The binder covers a patch of the bacterial large ribosomal subunit protein uL6 made up of helical surface, a short stretch of strand and neighbouring loops. It is a 72-residue minibinder that meets this patch mainly with its second and fourth helices.

Target sequence: MSRIGKNPIPVPENVKVNIANGFLSVKGPKGELALNYHPEMTVALKDNTIVVTRPSDSRTHKSLHGLTRSLIQNMVTGVVEGYSKQLEIQGVGYSVELRGKNLLLTLGYSHQILIEPPDGISFEVGRGNIITVSGIDKQIVGAVSAQIRSFRPPEPYKGKGIRYVGEMVHRKAGKTIKK

Starting binder: DPMLRRFYRKVVEGTITNAFFYKLLTYLQDQDVTPETIETMRQFFEALEKKFGAGHFMTEYMKLALEFFESQ

The predicted pose of the binder on its target:
């Protein structure tokens, strides 16, 4: 009983689940995701919930159980609600625009940067140089967002660069203005 | 560690099997949480992401395992 855990994963009516030995797929309104899960874990559909079961209470099995459950929860959320991250470009002369599906970044380099969205990712550009990165796979959304930020991370004095919306940017005092 | 070197080579070459990946994951998760083991997990995560992409199940498993270790 302790191996089943108390947190089954609810499956909404608009999600189709297919489970085979070591393989799980979920299909929802926003798309389809699949997982090759750890073979020592048992994954079953019961009463419109996905239940992950571990074979023992060993530390390793508890850890694998938690990782597997988290991955499956992220898949279900992704195909129903999706994931997004927002980035903000700060700085005079820095900008972003949408060119078709691509982002065109102006970040003070000698060249502009054109970013094509990978499969399953879409970009939107809003007022104030706000970029929204959306997709059904949480990790891909995070990775693409991190790549965009990496082109010009926030600098510590004026905070110029690309940051996540709501990111705390540690800024040094402007005591060097007299120099 | 000769075991870790063999796993790493298979990741970089793209020849790691699902079975070998789960052996790697179990092996790493059984280690003590130290700066050295966290850095090893990060190197594997980066190699997996480079070879297979962020959405690949091996990359996703390793990222979550790394995050768990980092939170300790």
């Amino acid at each position: 009983m302790s191996r089943i855990g108390k947190n089954p994963i609810p499956v909404p009516e608009n999600v189709k689940v297919n489970i085979a030995n070591g393989f799980l797929s979920v299909k929802g309104p926003k798309g389809e995701l699949a997982l090759n899960y750890h073979p020592e874990m048992t994954v079953a559909l019961k009463d419109n919930t996905i239940v992950v079961t571990r074979p023992s209470d060993s530390r390793t099995h508890k850890s694998l159980h938690g990782l597997t459950r988290s991955l499956i929860q992220n898949m279900v959320t992704g195909v129903v609600e999706g994931y997004s991250k927002q980035l903000e470009i700060q700085g005079v002369g820095y900008s972003v625009e949408l060119r078709g599906k691509n982002l065109l970044l102006t970040l003070g380099y000698s060249h502009q940067i054109l970013i094509e969205p990978p499969d399953g990712i879409s970009f939107e550009v809003g007022r104030g140089n706000i970029i929204t990165v959306s997709g059904i796979d949480k990790q891909i959304v995070g990775a693409v967002s991190a790549q965009i930020r990496s082109f010009r991370p926030p600098e510590p004095y004026k905070g110029k660069g690309i940051r996540y919306v709501g990111e705390m940017v540690h800024r040094k005092a402007g005591k060097t203005i007299k120099k | 560690d000769p075991m870790l070197r063999r796993f790493y080579r298979k990741v970089v070459e793209g020849t790691i099997t699902n079975a070998f990946f789960y052996k790697l994951l179990t092996y790493l998760q059984d280690q003590d949480v130290t700066p050295e083991t966290i850095e090893t997990m990060r190197q594997f995560f980066e190699a997996l992401e480079k070879k297979f992409g962020a959405g690949h199940f091996m990359t996703e498993y390793m990222k979550l395992a790394l995050e768990f270790f980092e939170s300790q």

All structures and changes in binding here are computed, not measured. Each round makes one edit to the parent, the best design so far.

## Round 1: Lys63His

Q: The binder's Lys63, in helix 4, rests against the target's Gln139. What does histidine do here?

A: The edit is predicted to be harmless, with no gain, so the parent stays. His63 keeps the contact and adds a hydrogen bond to Gln139, apparently worth little.

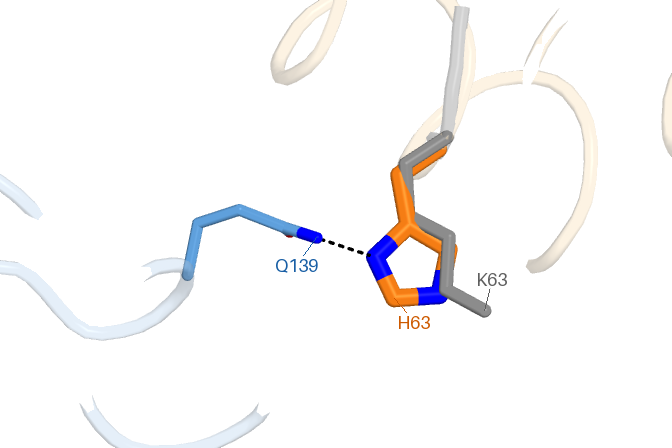
Lys63His beside target Gln139, with the old side chain gray, the new one orange and target residues blue. Dashes in these pictures mark polar contacts in a single prediction; some don't hold up in repeat predictions, and the text doesn't count them.

## Round 2: Tyr61Leu

Q: Tyr61, in helix 4, nestles among target Tyr37, Leu67, Thr68 and Leu71, hydrogen bonding to Thr68 and the His38 backbone. How does leucine compare?

A: This variant is expected to be a far weaker binder and is dropped. It has no reliable modelled pose, plausibly because leucine lacks both the ring and the hydroxyl.

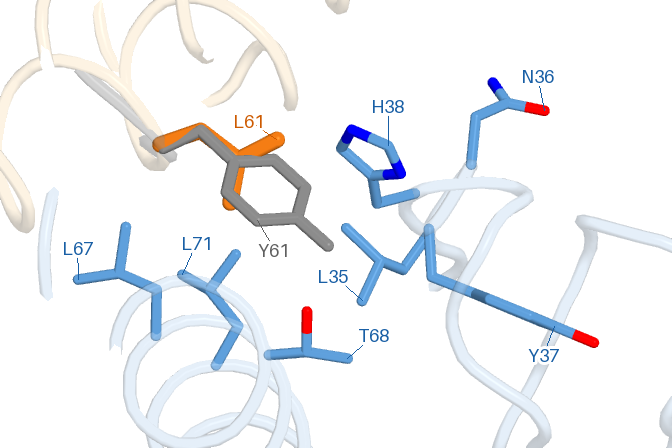
Tyr61Leu laid onto the parent's pose, near target Tyr37, His38, Leu67, Thr68 and Leu71.

## Round 3: Ala65Asp

Q: Ala65, in helix 4, only grazes target Leu67. What happens with aspartate?

A: The edit is predicted to be very harmful, and alanine stays. No convincing complex emerges, perhaps because a charge is costly to bury beside leucine.

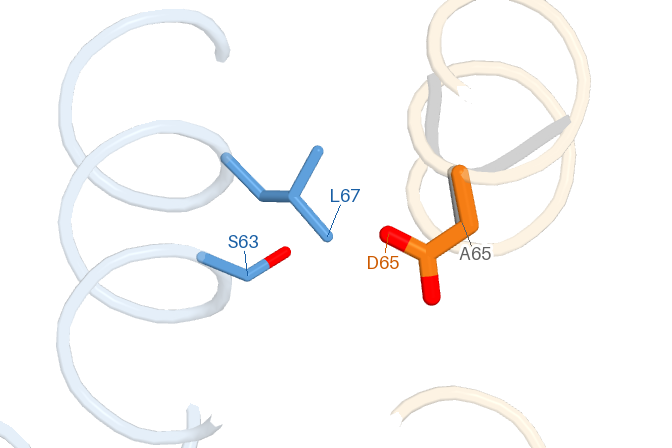
Ala65Asp laid onto the parent's pose, near target Ser63 and Leu67.

## Round 4: Tyr61Phe

Q: Phenylalanine has the ring of Tyr61 without the hydroxyl. Given tyrosine's hydrogen bonds to target His38 and Thr68, how does the swap fare?

A: A far weaker binder is expected, so Tyr61 remains. The variant cannot be placed with confidence. Together with the leucine result, this suggests that the hydroxyl matters greatly.

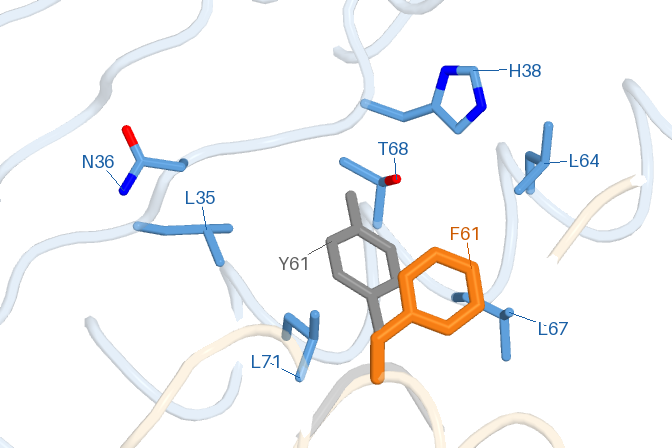
Tyr61Phe laid onto the parent's pose, near target His38, Leu67, Thr68 and Leu71.

## Round 5: Leu64Phe

Q: The binder's Leu64, in helix 4, lies against target Ser70 and Leu71. What does phenylalanine change?

A: It is predicted to be very harmful and is not kept. The pose becomes uncertain, and the rigid ring may be too bulky for this space.

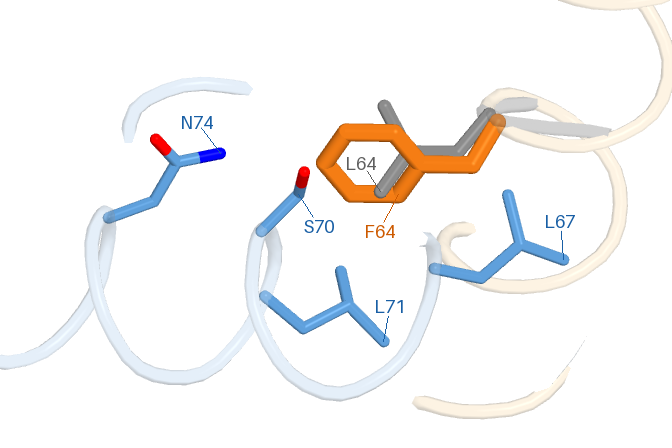
Binder edit Leu64Phe laid onto the parent's pose, near target Leu67, Ser70, Leu71 and Asn74.

## Round 6: Leu64Ala

Q: And if the same leucine, touching target Ser70 and Leu71, becomes alanine?

A: The result is expected to be a weaker binder, though the loss is smaller than with phenylalanine. Again there is no dependable pose. Alanine probably falls short of the surface, and leucine stays.

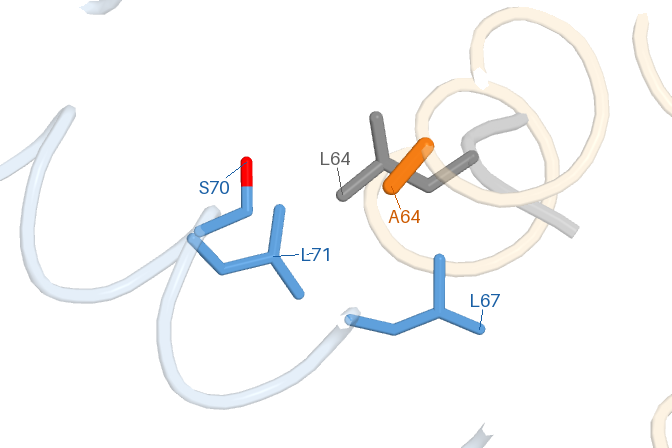
Binder edit Leu64Ala beside target Leu67, Ser70 and Leu71.

## Round 7: Glu60Lys

Q: Glu60, in helix 4, touches target Gln139 and sits near Asp137, which is also negative. What does lysine do?

A: The edit is predicted to be helpful, and this variant becomes the parent. Lys60 forms a salt bridge with Asp137, contacts Leu71 and Gln139, and makes a backbone hydrogen bond with Gln139. Turning repulsion into attraction likely outweighs the loss of binder Tyr22's hydrogen bond to the target's His38 backbone.

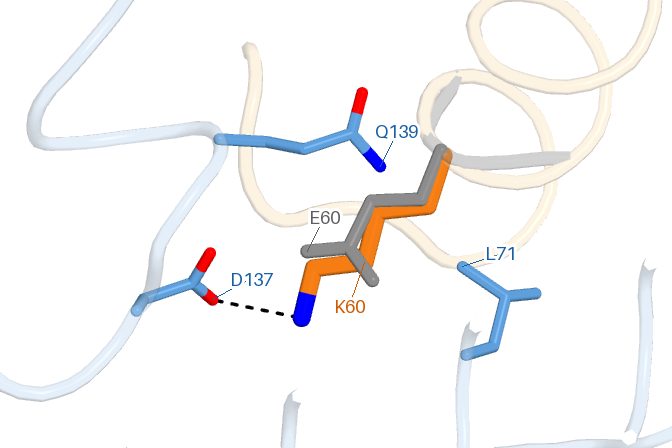
Glu60Lys beside target Leu71, Asp137 and Gln139.

## Round 8: Lys60Leu

Q: Lys60 now pairs with target Asp137 and leans on Leu71 and Gln139. How does leucine fare in its place?

A: This is expected to be a far weaker binder, so lysine stays. No trustworthy pose is found. Leucine offers hydrocarbon but no charge, which points to the salt bridge as lysine's main contribution.

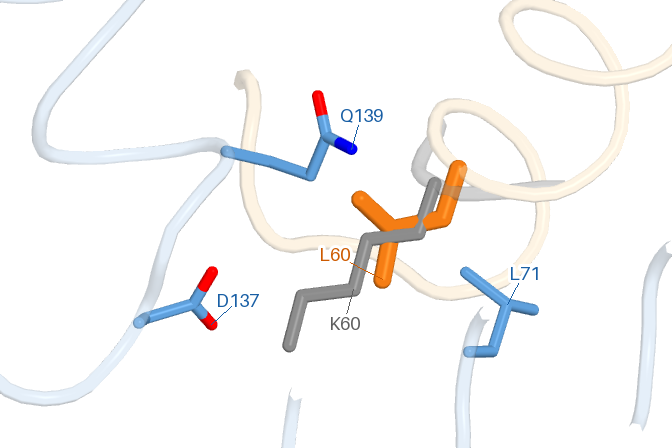
Lys60Leu beside target Leu71, Asp137 and Gln139.

## Round 9: Lys60His

Q: What if histidine replaces Lys60 opposite target Leu71, Asp137 and Gln139?

A: The edit is predicted to be harmful and is set aside. His60 touches Leu71 and Gln139 and hydrogen bonds to Asp137 and Gln139. Elsewhere, binder Ala54 gains a backbone hydrogen bond with Gln139, while Tyr61 loses its packing against target Thr68. Mostly neutral, histidine probably cannot match a full positive charge.

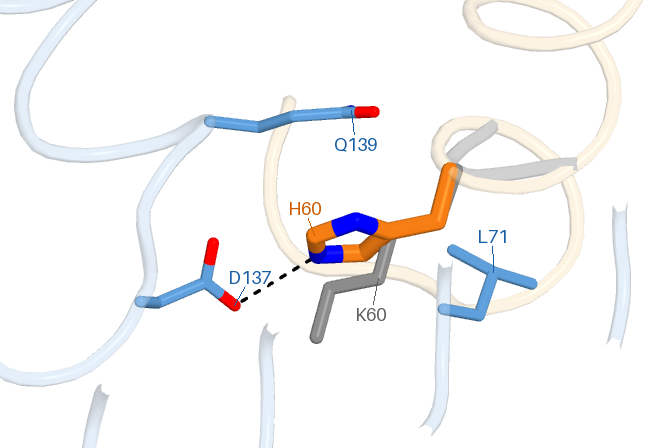
Lys60His beside target Leu71, Asp137 and Gln139.

## Round 10: Tyr22Trp

Q: Tyr22, in helix 2, covers target Tyr37, His38 and Pro39 and hydrogen bonds to the backbone of Asn36 and Tyr37. What comes of tryptophan?

A: The variant is expected to be a far stronger binder and takes over as parent. Trp22 covers the same loop residues without those hydrogen bonds. Its broader ring may fit the loop better, though the contacts alone do not explain so large a gain.

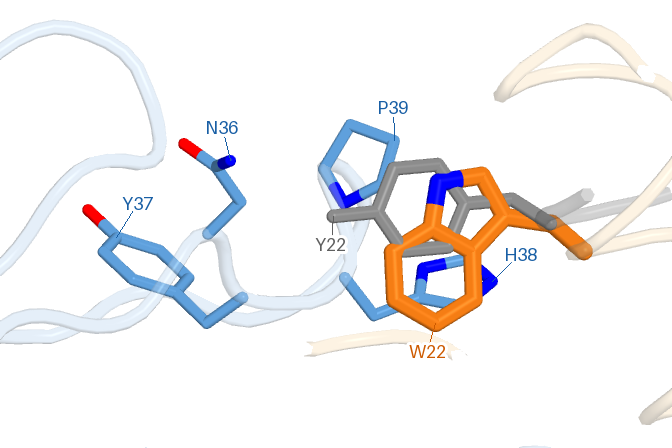
Tyr22Trp beside target Asn36, Tyr37, His38 and Pro39.

## Round 11: Ala65Tyr

Q: Ala65 still just brushes target Leu67. How does tyrosine do there?

A: It is predicted to be harmful, leaving the parent unchanged. Tyr65 settles against Leu67, but binder Thr26 loses contact with target Thr60, and binder Asp30 loses its hydrogen bonds to Arg59 and Thr60. The bulk may lever helix 2 away.

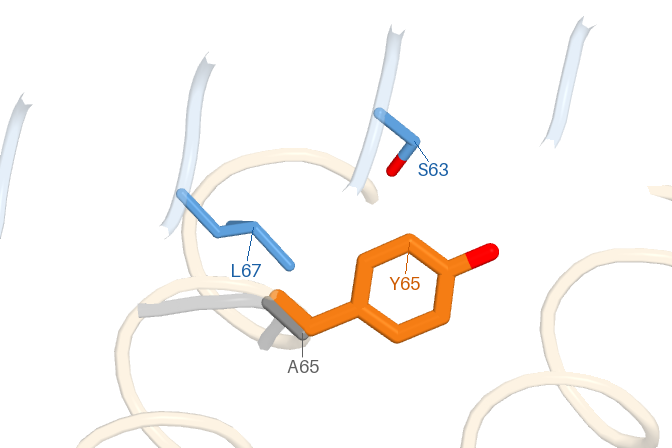
Ala65Tyr beside target Ser63 and Leu67.

## Round 12: Phe57Ala

Q: Phe57, in helix 4, presses against Asn36 on the target's strand. What follows from changing it to alanine?

A: A far weaker binder is expected, and Phe57 is retained. Ala57 hardly reaches Leu35 and Asn36, probably leaving a gap over the strand.

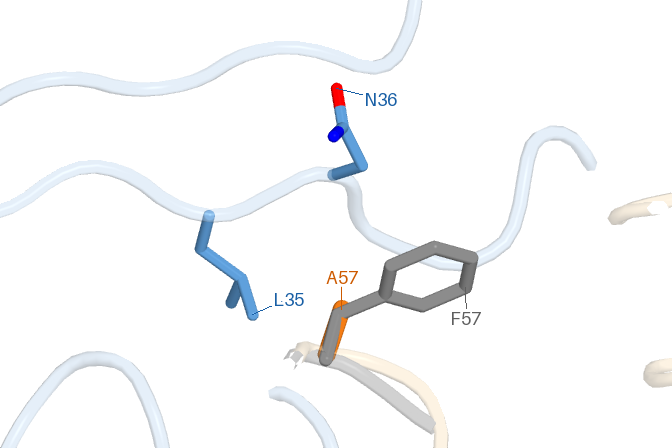
Phe57Ala beside target Leu35 and Asn36.

## Round 13: Gln29Leu

Q: In the current parent, Gln29 of helix 2 makes a backbone hydrogen bond with target Arg59. What is the effect of leucine?

A: The edit is predicted to be helpful and is carried forward. Leu29 lies against the target's Ser63, Leu64 and Leu67, although binder Lys60 loses contact with Leu71. A nonpolar side chain likely suits this leucine-rich patch better than an amide does.

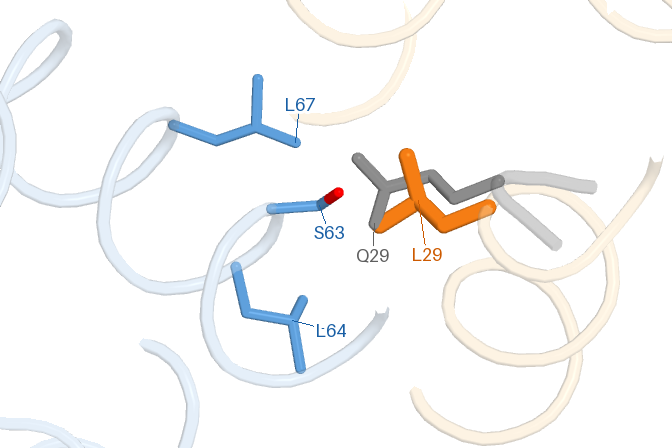
Gln29Leu beside target Ser63, Leu64 and Leu67.

## Round 14: Phe68Leu

Q: Phe68, in helix 4, touches target Met1. What happens when it becomes leucine?

A: Predicted binding is about the same, and the parent stands. Leu68 contacts target Leu67 instead. Binder Lys60 regains Leu71, while binder Asp30 loses its backbone hydrogen bond with Arg59, so the changes may cancel.

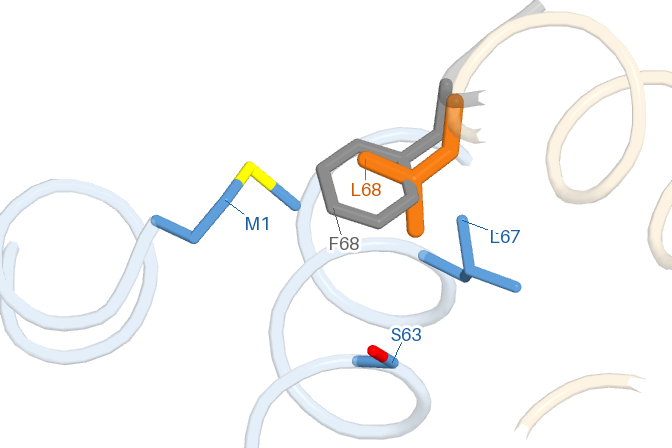
Phe68Leu beside target Met1, Ser63 and Leu67.

## Round 15: Phe57Met

Q: How does methionine compare with Phe57 against target Asn36?

A: The swap is predicted to be harmless but no improvement, so it is not adopted. Met57 lies along Leu35 and Asn36. Read with the alanine result, this suggests that nonpolar bulk matters here more than aromaticity.

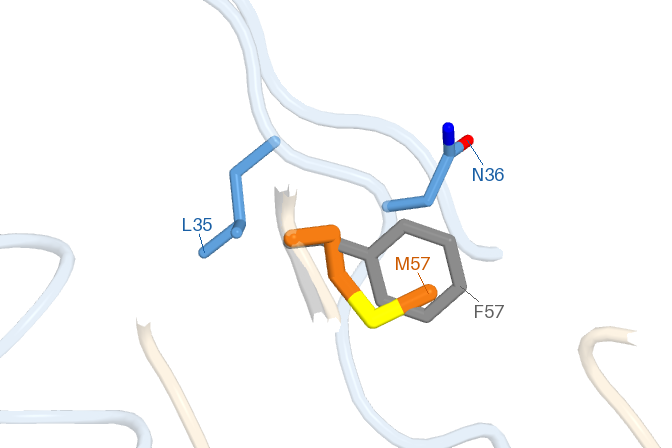
Phe57Met beside target Leu35 and Asn36.

## Round 16: Lys63Arg

Q: Lys63 still rests on target Gln139. What does arginine do?

A: The variant is expected to bind about equally well, and lysine stays. Arg63 only skims Gln139, binder Lys60 regains target Leu71, and binder Leu64 loses target Ser70. As with histidine, the exact contact at position 63 seems to matter little.

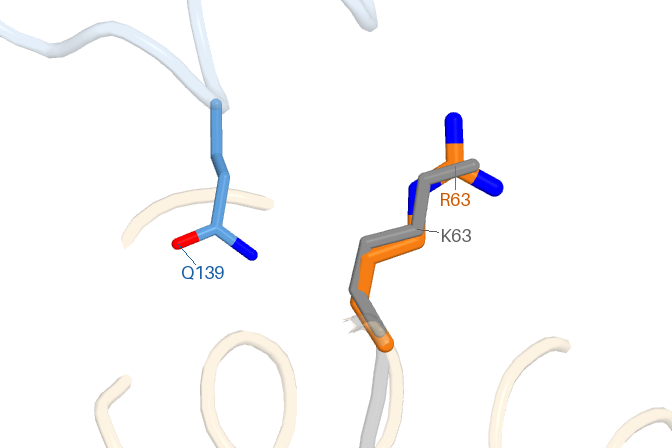
Lys63Arg beside target Gln139.

## What this target wants

The best design of the series combines Glu60Lys, Tyr22Trp and Gln29Leu. It is expected to be a far stronger binder than the start, and its interface is modelled with confidence.

Final binder: DPMLRRFYRKVVEGTITNAFFWKLLTYLLDQDVTPETIETMRQFFEALEKKFGAGHFMTKYMKLALEFFESQ

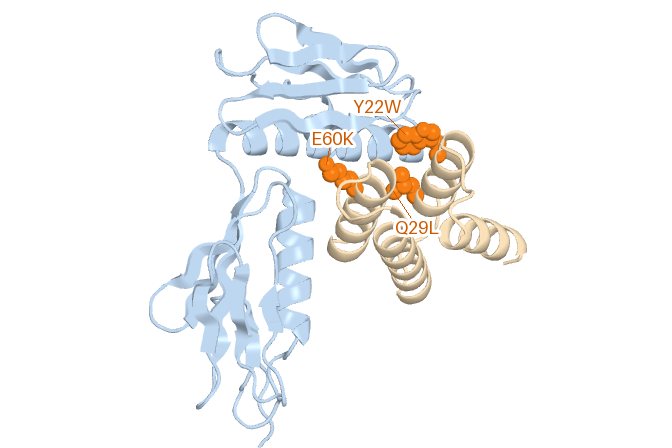
The final complex, with the target pale blue, the binder pale orange and the side chains from Tyr22Trp, Gln29Leu and Glu60Lys as orange spheres.

On the binder's helix 2, the predictions favor nonpolar coverage: tryptophan at 22 over the target loop from Tyr37 to Pro39, and leucine at 29 against target Leu64 and Leu67.

On helix 4, they favor tyrosine at 61, with its hydrogen bonds to target Thr68 and the His38 backbone, and a positive lysine at 60 facing Asp137. Binder position 64 does best with a medium-sized leucine, 65 with a small alanine, and 57 with a sizeable nonpolar residue such as phenylalanine or methionine. Positions 63 and 68 tolerate the replacements tried.

The predictions argue against losing the hydroxyl at 61, placing an acidic or neutral residue at 60, shrinking 57, resizing 64 in either direction, or putting a negative charge or a large ring at 65. Extra contacts alone are a poor guide: Tyr65 gains packing yet is predicted to be harmful, while Trp22 gives up hydrogen bonds and brings the largest predicted gain.